# Minibinder variants against a Nosocomiicoccus DUF393 protein

The target is a DUF393 domain-containing protein from Nosocomiicoccus.

Target sequence: MKKVLVYDGECQLCNRFVNFAVKMNKNNDLYVTDFNSQWIKDLTFQVNSNHVSYISKHKVYEKSDAVLHYLVDANDYFKPLLVTKLIPRKLRNSLYDYVAKNRHKYNKKCTVKSVKFYQMYLK

Starting binder: DIEAMEDFLDILNDIDNIIRKDREEQAKKGTKKAKKMVKHYETKLSILNVIKTTFKMMHAYYVLKALHN

Backbone model:
Amino acid sequence: MKKVLVYDGECQLCNRFVNFAVKMNKNNDLYVTDFNSQWIKDLTFQVNSNHVSYISKHKVYEKSDAVLHYLVDANDYFKPLLVTKLIPRKLRNSLYDYVAKNRHKYNKKCTVKSVKFYQMYLK
Amino acid sequence: DIEAMEDFLDILNDIDNIIRKDREEQAKKGTKKAKKMVKHYETKLSILNVIKTTFKMMHAYYVLKALHN
């Protein structure tokens, strides 16, 4: 079953993260899509468009959990990041929410999409 | 990919700088409300520092591994 990260394709910070995650990914079951894709429109259930979501089998991770679990599933190299789960979810998501609120302040870099990105992207 | 890690660390540093700037602006005000906001920013910086430190250690390990192989 496909494991899918759902993100805002119009957010430059989000695109930089996705580009990083795609480059580091070694898991052929992982994919990405944005909130405006046909794939999201065809879902039998709705996904919150106000934050990043990670759909993994029967579980939907949100915000900081989505970022953490997607990276760990993508590459064992990221397993040390699991130490951040010692930080309560409310605090981790406080940082996530701040970053998301200020995402427009980080718009100086152009993100170039790789061939691997298009292979992982669900239209 | 060492370059991808360096690019992501730059993102984390940019976020760190934005939080520090907002903290300094609140610290100048000196009000009770601003002091509370300063504490909130300090919490966010502490969380970010854990993340940055973890990534820096991972990056350093990968670089050292590449040099020895």

All structures and binding effects described here are computed predictions, not measurements.

## Around target F20, Y77 and L81

The first candidate, I47R+T54I+M58V, alters binder helix 2. I47 touches target I87, L91 and L95, T54 meets target P80 and L81, and M58 covers that pair plus Y77 and F78. Interaction with the target is predicted to be essentially unaffected, so the starting design remains the incumbent, the best so far. R47 loses target L95, I54 keeps its partners, and V58 reaches only Y77 and F78. New contacts elsewhere, including binder F55 with target L71, may compensate.

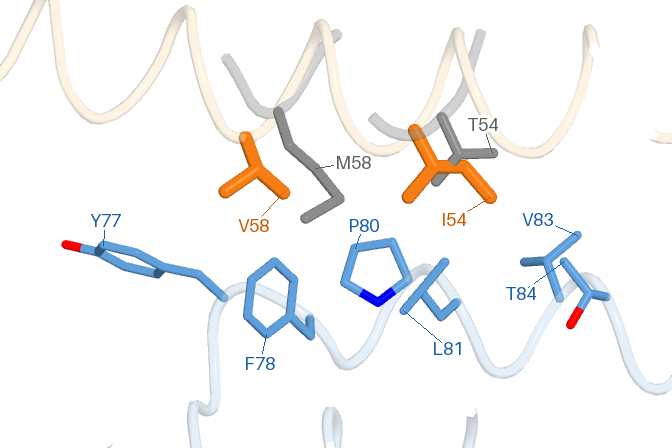
M58V and T54I near target Y77, F78, P80 and L81, with old side chains gray, new ones orange and target residues blue. Throughout, dashed lines are the polar contacts of just the one model drawn; the text goes by what most predictions agree on, which may be fewer bonds.

M5F+F8R+Y62R replaces binder residues that touch target F20 and Y77 (M5), F17 and F20 (F8), and Y77 (Y62). It would seem to leave predicted affinity about where it was. F5 only grazes its partners, while both arginines keep theirs, perhaps through their long aliphatic stems.

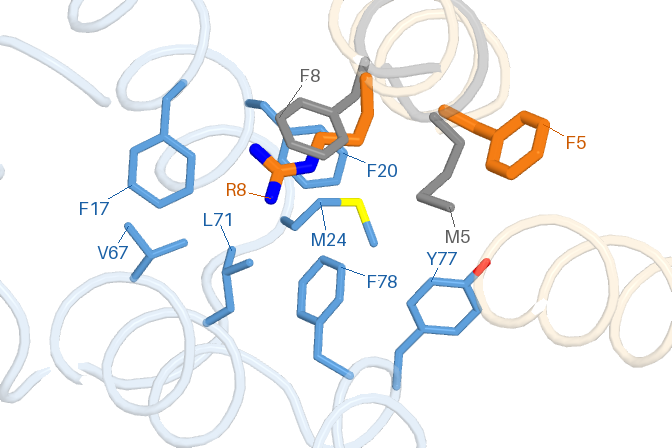
F8R and M5F near target F17, F20 and Y77.

F8M alone replaces the helix 1 ring that lies against target F17 and F20. In the model, this variant engages the target more strongly than the incumbent does, and it is carried forward. M8 keeps both contacts, binder A4 gains target M24, and binder D7 forms a salt bridge with target K23. A flexible, uncharged chain may fit the two target rings better.

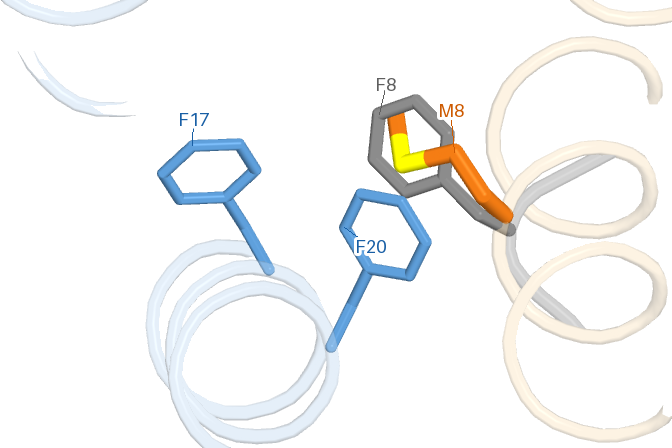
F8M beside target F17 and F20.

D1M changes the binder's first residue, which brushes target M24. Against the target, it is expected to make for an essentially unchanged binder. M1 settles against M24, but a contact from a probably mobile chain end may be worth little.

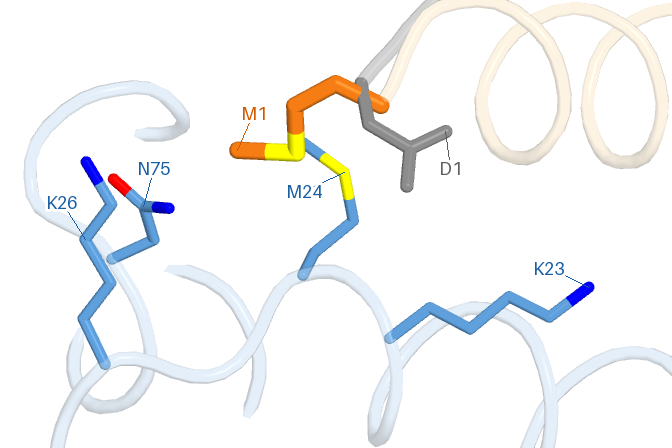
D1M near target K23 and M24.

## The target's Y98 helix and Y77 patch

I18M+K44L+I47V spans both binder helices. I18 touches target Y98, K105 and Y106, K44 hydrogen-bonds to target S94 and lies along L95 and Y98, and I47 meets target I87, L91 and L95. With these swaps, the complex is predicted to be more stable, and the candidate becomes the incumbent.

M18 touches target N102 and makes a backbone hydrogen bond with Y98, L44 rests on target S94, L95 and Y98, and V47 keeps I87 and L95. Binder D10 gains salt bridges to target R16 and K108, and binder D14 hydrogen-bonds to target Y106, though the D7 bridge is lost. Leucine plausibly suits this largely nonpolar surface better than lysine, but no single swap can be credited.

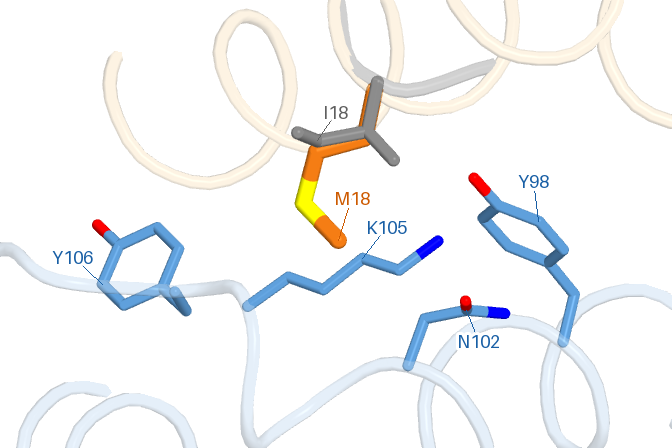
I18M among target Y98, N102, K105 and Y106.

M58L swaps the helix 2 methionine that covers target Y77, F78, P80 and L81. The computed interaction is about as favourable as before. L58 holds only P80 and L81, while binder D7 regains target K23. A smaller aliphatic side chain appears sufficient here.

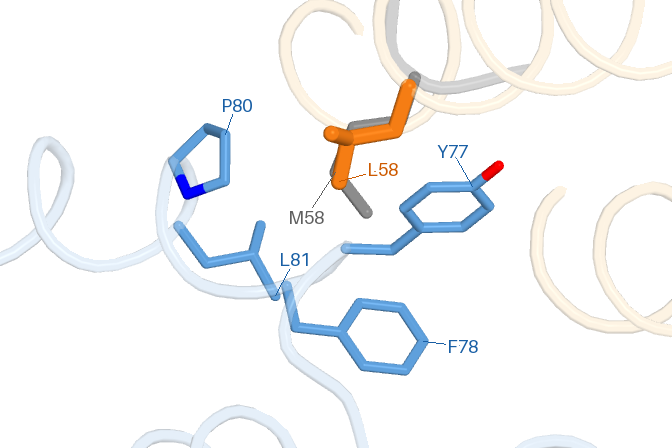
M58L beside target Y77, F78, P80 and L81.

## From target R16 to L95

I11D puts an acid where binder helix 1 leans on target R16. Predicted affinity would seem to stay about level. D11 forms salt bridges with target R16 and K108 and a hydrogen bond with Y106. However, binder D10 loses R16, and binder A4 and M8 lose target M24 and F17 respectively, so gains and losses may cancel.

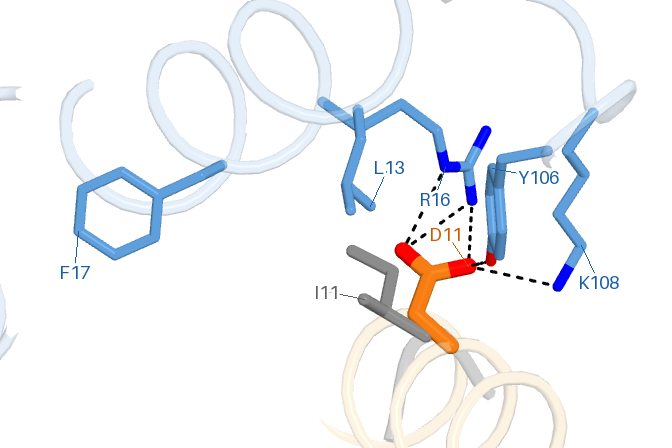
I11D near target R16, Y106 and K108.

I11K gives the same binder position, against target R16, a positive charge. The modelled variant engages the target less strongly than the incumbent does. K11 still touches R16, but the losses seen with I11D recur without the new salt bridges. Repulsion from this basic patch is a likely contributor.

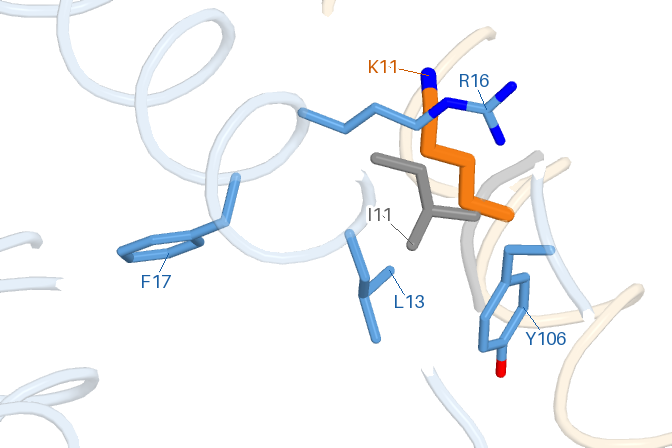
I11K near target L13, R16 and F17.

In I19L+L44I+V47H, the outgoing residues touch target Y98 (I19), S94, L95 and Y98 (L44), and I87 and L95 (V47). The combination is predicted to make for a worse binder. L19 retains Y98, I44 loses it, and H47 adds target L91 and R92. Poorer cover of Y98 or a polar ring among aliphatic residues could be responsible, but the effects are not separated.

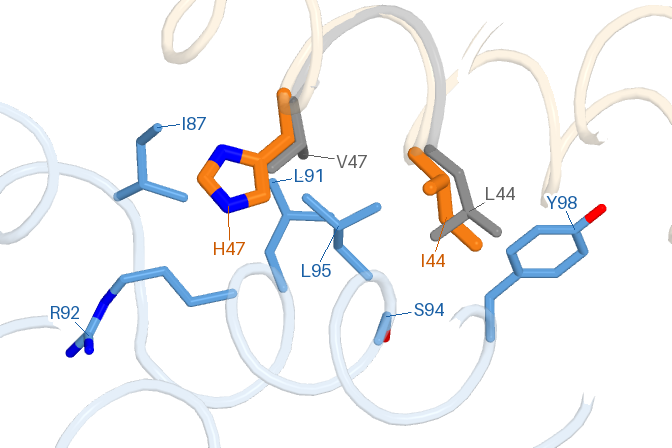
V47H and L44I near target I87, L91, L95 and Y98.

D10L removes the helix 1 acid that pairs with target R16 and K108. Assuming the binder acquires it, the modelled complex is about as stable as before. L10 makes no lasting contact with the target, which suggests that these salt bridges add little net stability.

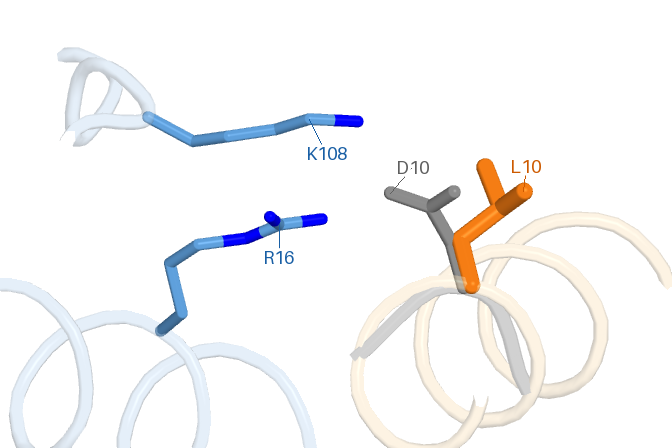
D10L near target R16 and K108.

I19Y enlarges a helix 1 residue that sits against target Y98 and shares a backbone hydrogen bond with it. Under this variant, interaction is predicted to be strongly disfavoured. Y19 touches target L95 and Y98 but loses the hydrogen bond, while binder L44 comes off Y98 and binder V47 off L95. The bulky ring probably crowds out its helix 2 neighbours.

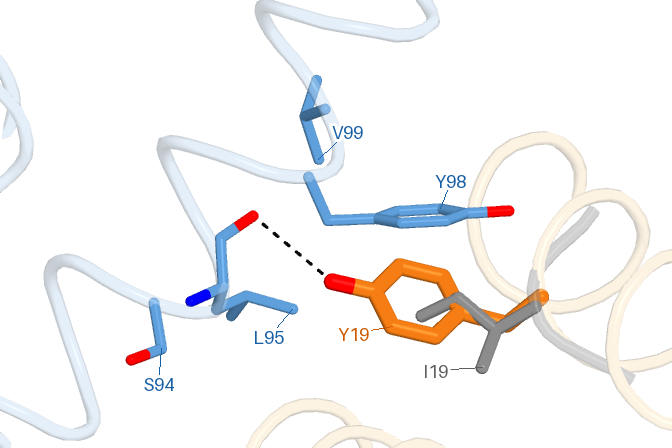
I19Y beside target L95, Y98 and V99.

## The edges at target M24, Y77 and L91

M58Y brings a ring to the binder position that spans target Y77, F78, P80 and L81. It would seem to leave computed affinity lower. Y58 hydrogen-bonds to the Y77 backbone and touches Y77 and P80, but gives up F78 and L81. Since leucine also sheds contacts without penalty, the ring's bulk or polarity is the likelier problem.

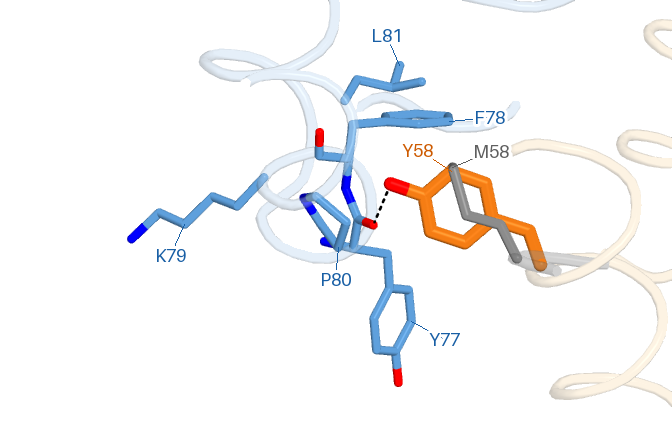
M58Y beside target Y77, F78, P80 and L81.

D1E+A4W+Y41I alters the binder's contacts with target K23 (D1), F20, K23 and M24 (A4), and Y98 (Y41). This variant is expected to engage the target less strongly than the incumbent does. E1 has no stable partner, W4 extends to target Y77 and F78, and I41 keeps Y98. Binder M5 loses target F20, and binder D10 loses both salt bridges. Tryptophan may displace its neighbour, though the other swaps could share the blame.

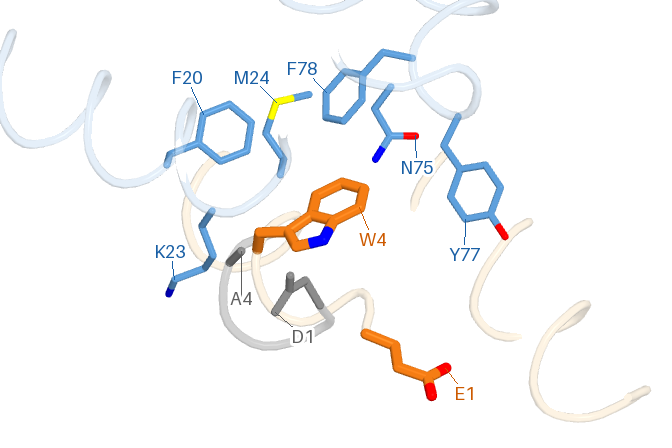
A4W and D1E near target F20, K23, M24 and Y77.

T43I changes a helix 2 residue that only skims target L91. The prediction is for a practically unchanged binder. I43 also just skims L91, so the position is probably too peripheral for added hydrophobicity to help.

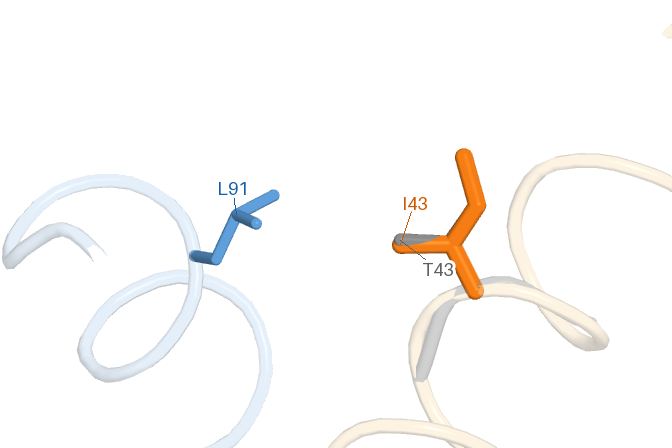
T43I near target L91.

Y62L replaces a ring late in binder helix 2 that touches target M24 and Y77. Once the binder acquires it, the complex is computed to be more stable, and the swap joins the incumbent. L62 touches only Y77. A compact nonpolar residue may fit more easily, but the contacts alone do not explain the gain.

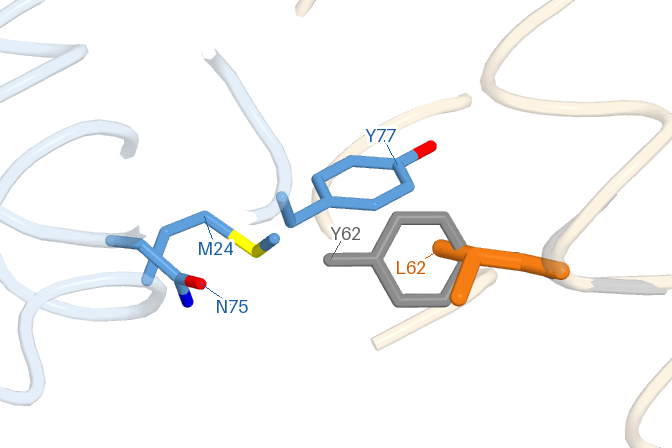
Y62L near target M24 and Y77.

A4M lengthens the helix 1 alanine facing target F20, K23 and M24. The modelled interaction is largely unaffected. M4 keeps the same partners, and binder D7 gains a salt bridge to target R16. The site apparently accommodates a flexible chain without rewarding it.

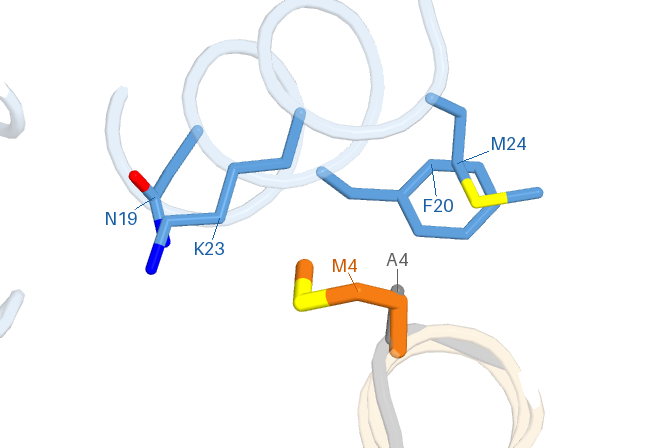
A4M beside target F20, K23 and M24.

## Across both binder helices

In D1H+M5E+L44A, the outgoing residues touch target M24 (D1), F20 and Y77 (M5), and S94, L95 and Y98 (L44). Together the swaps would seem to leave predicted affinity far lower. H1 keeps M24, E5 hydrogen-bonds to Y77 but loses F20, and A44 reaches only L95. Thinning two hydrophobic patches at once is the likely cost, with each swap's share unknown.

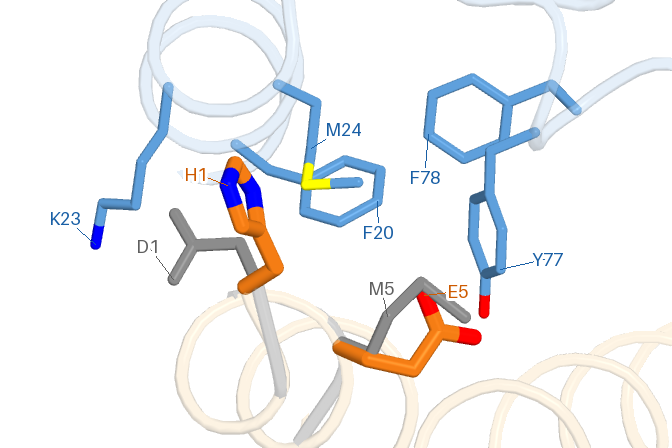
M5E and D1H near target F20, M24 and Y77.

D22E+V47E+F55A changes the binder residues that hydrogen-bond to target Y98 (D22) and lie against target I87 and L95 (V47) and F20 and L81 (F55). In the model, this variant engages the target far less strongly than the incumbent does. E22 keeps its bond and adds a salt bridge to target K105, E47 stays beside I87 and L95, and A55 falls out of contact. Binder M18 also loses its backbone bond to Y98. The missing ring and an acid on a nonpolar surface are both plausible causes.

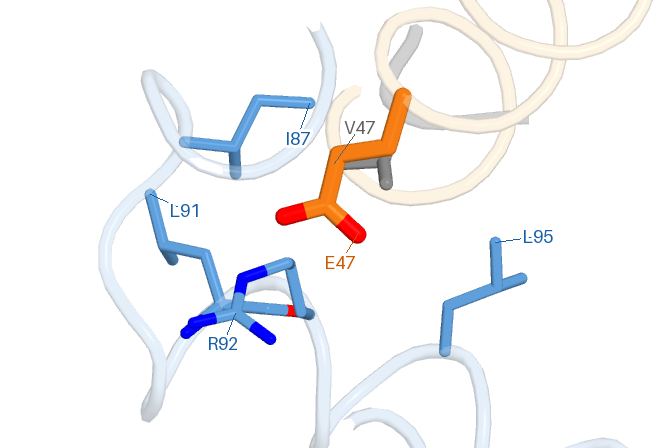
V47E near target I87, L91 and L95.

K33E reverses the charge of a helix 2 residue that has no persistent contact with the target. It is expected to make for much the same binder. E33 finds no partner either, presumably because it lies outside the interface.

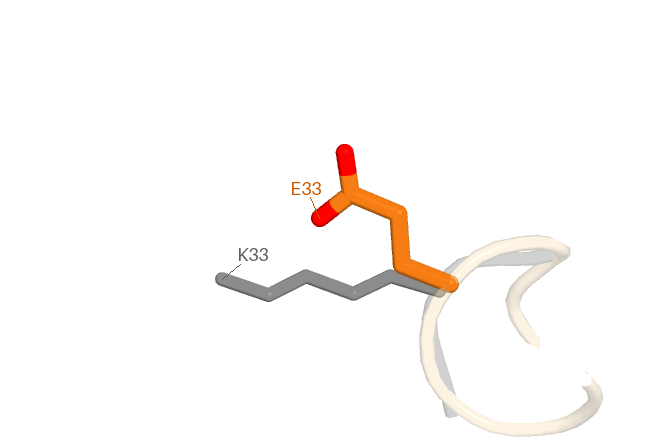
K33E, with no target residue close enough to be drawn.

## The whole interface

The best design carries F8M+I18M+K44L+I47V+Y62L. It is predicted to bind far better than the starting design, and its interface is modelled with confidence.

Best binder: DIEAMEDMLDILNDIDNMIRKDREEQAKKGTKKAKKMVKHYETLLSVLNVIKTTFKMMHAYLVLKALHN

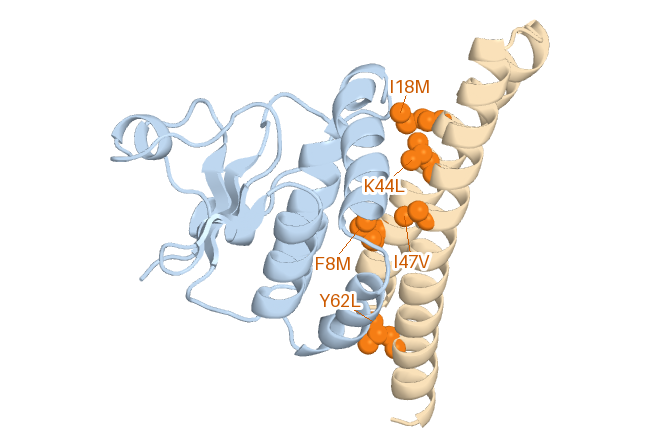
The whole final complex, with the target pale blue, the binder pale orange and side chains that differ from the start as orange spheres.

The predictions favour a binder that covers two largely hydrophobic patches, mostly with medium-sized nonpolar side chains. At the first, binder A4, M5, M8, T54, F55, M58 and L62 cover target F17, F20, M24, Y77, F78, P80 and L81. Methionine at 8 and leucine at 62 each outperform the original aromatic residue, and 58 accepts methionine or leucine. M5 and F55 appear worth keeping, although they are changed only in combinations.

At the second patch, binder I15, M18, I19, Y41, L44 and V47 cover target I87, L95, Y98, V99 and N102, and binder D22 hydrogen-bonds to Y98. M18, L44 and V47 are favoured as a set. Nearby, binder D10 and D14 complement target R16 and K108, though D10 is dispensable and another acid at 11 brings no predicted gain.

The predictions argue against tyrosine at binder position 58 and especially at 19, and against lysine at 11. On the less direct evidence of combined swaps, they also discourage alanine at 44 or 55, acids at 5 or 47, and tryptophan at 4. The single swaps at peripheral positions 1, 33 and 43 make little predicted difference.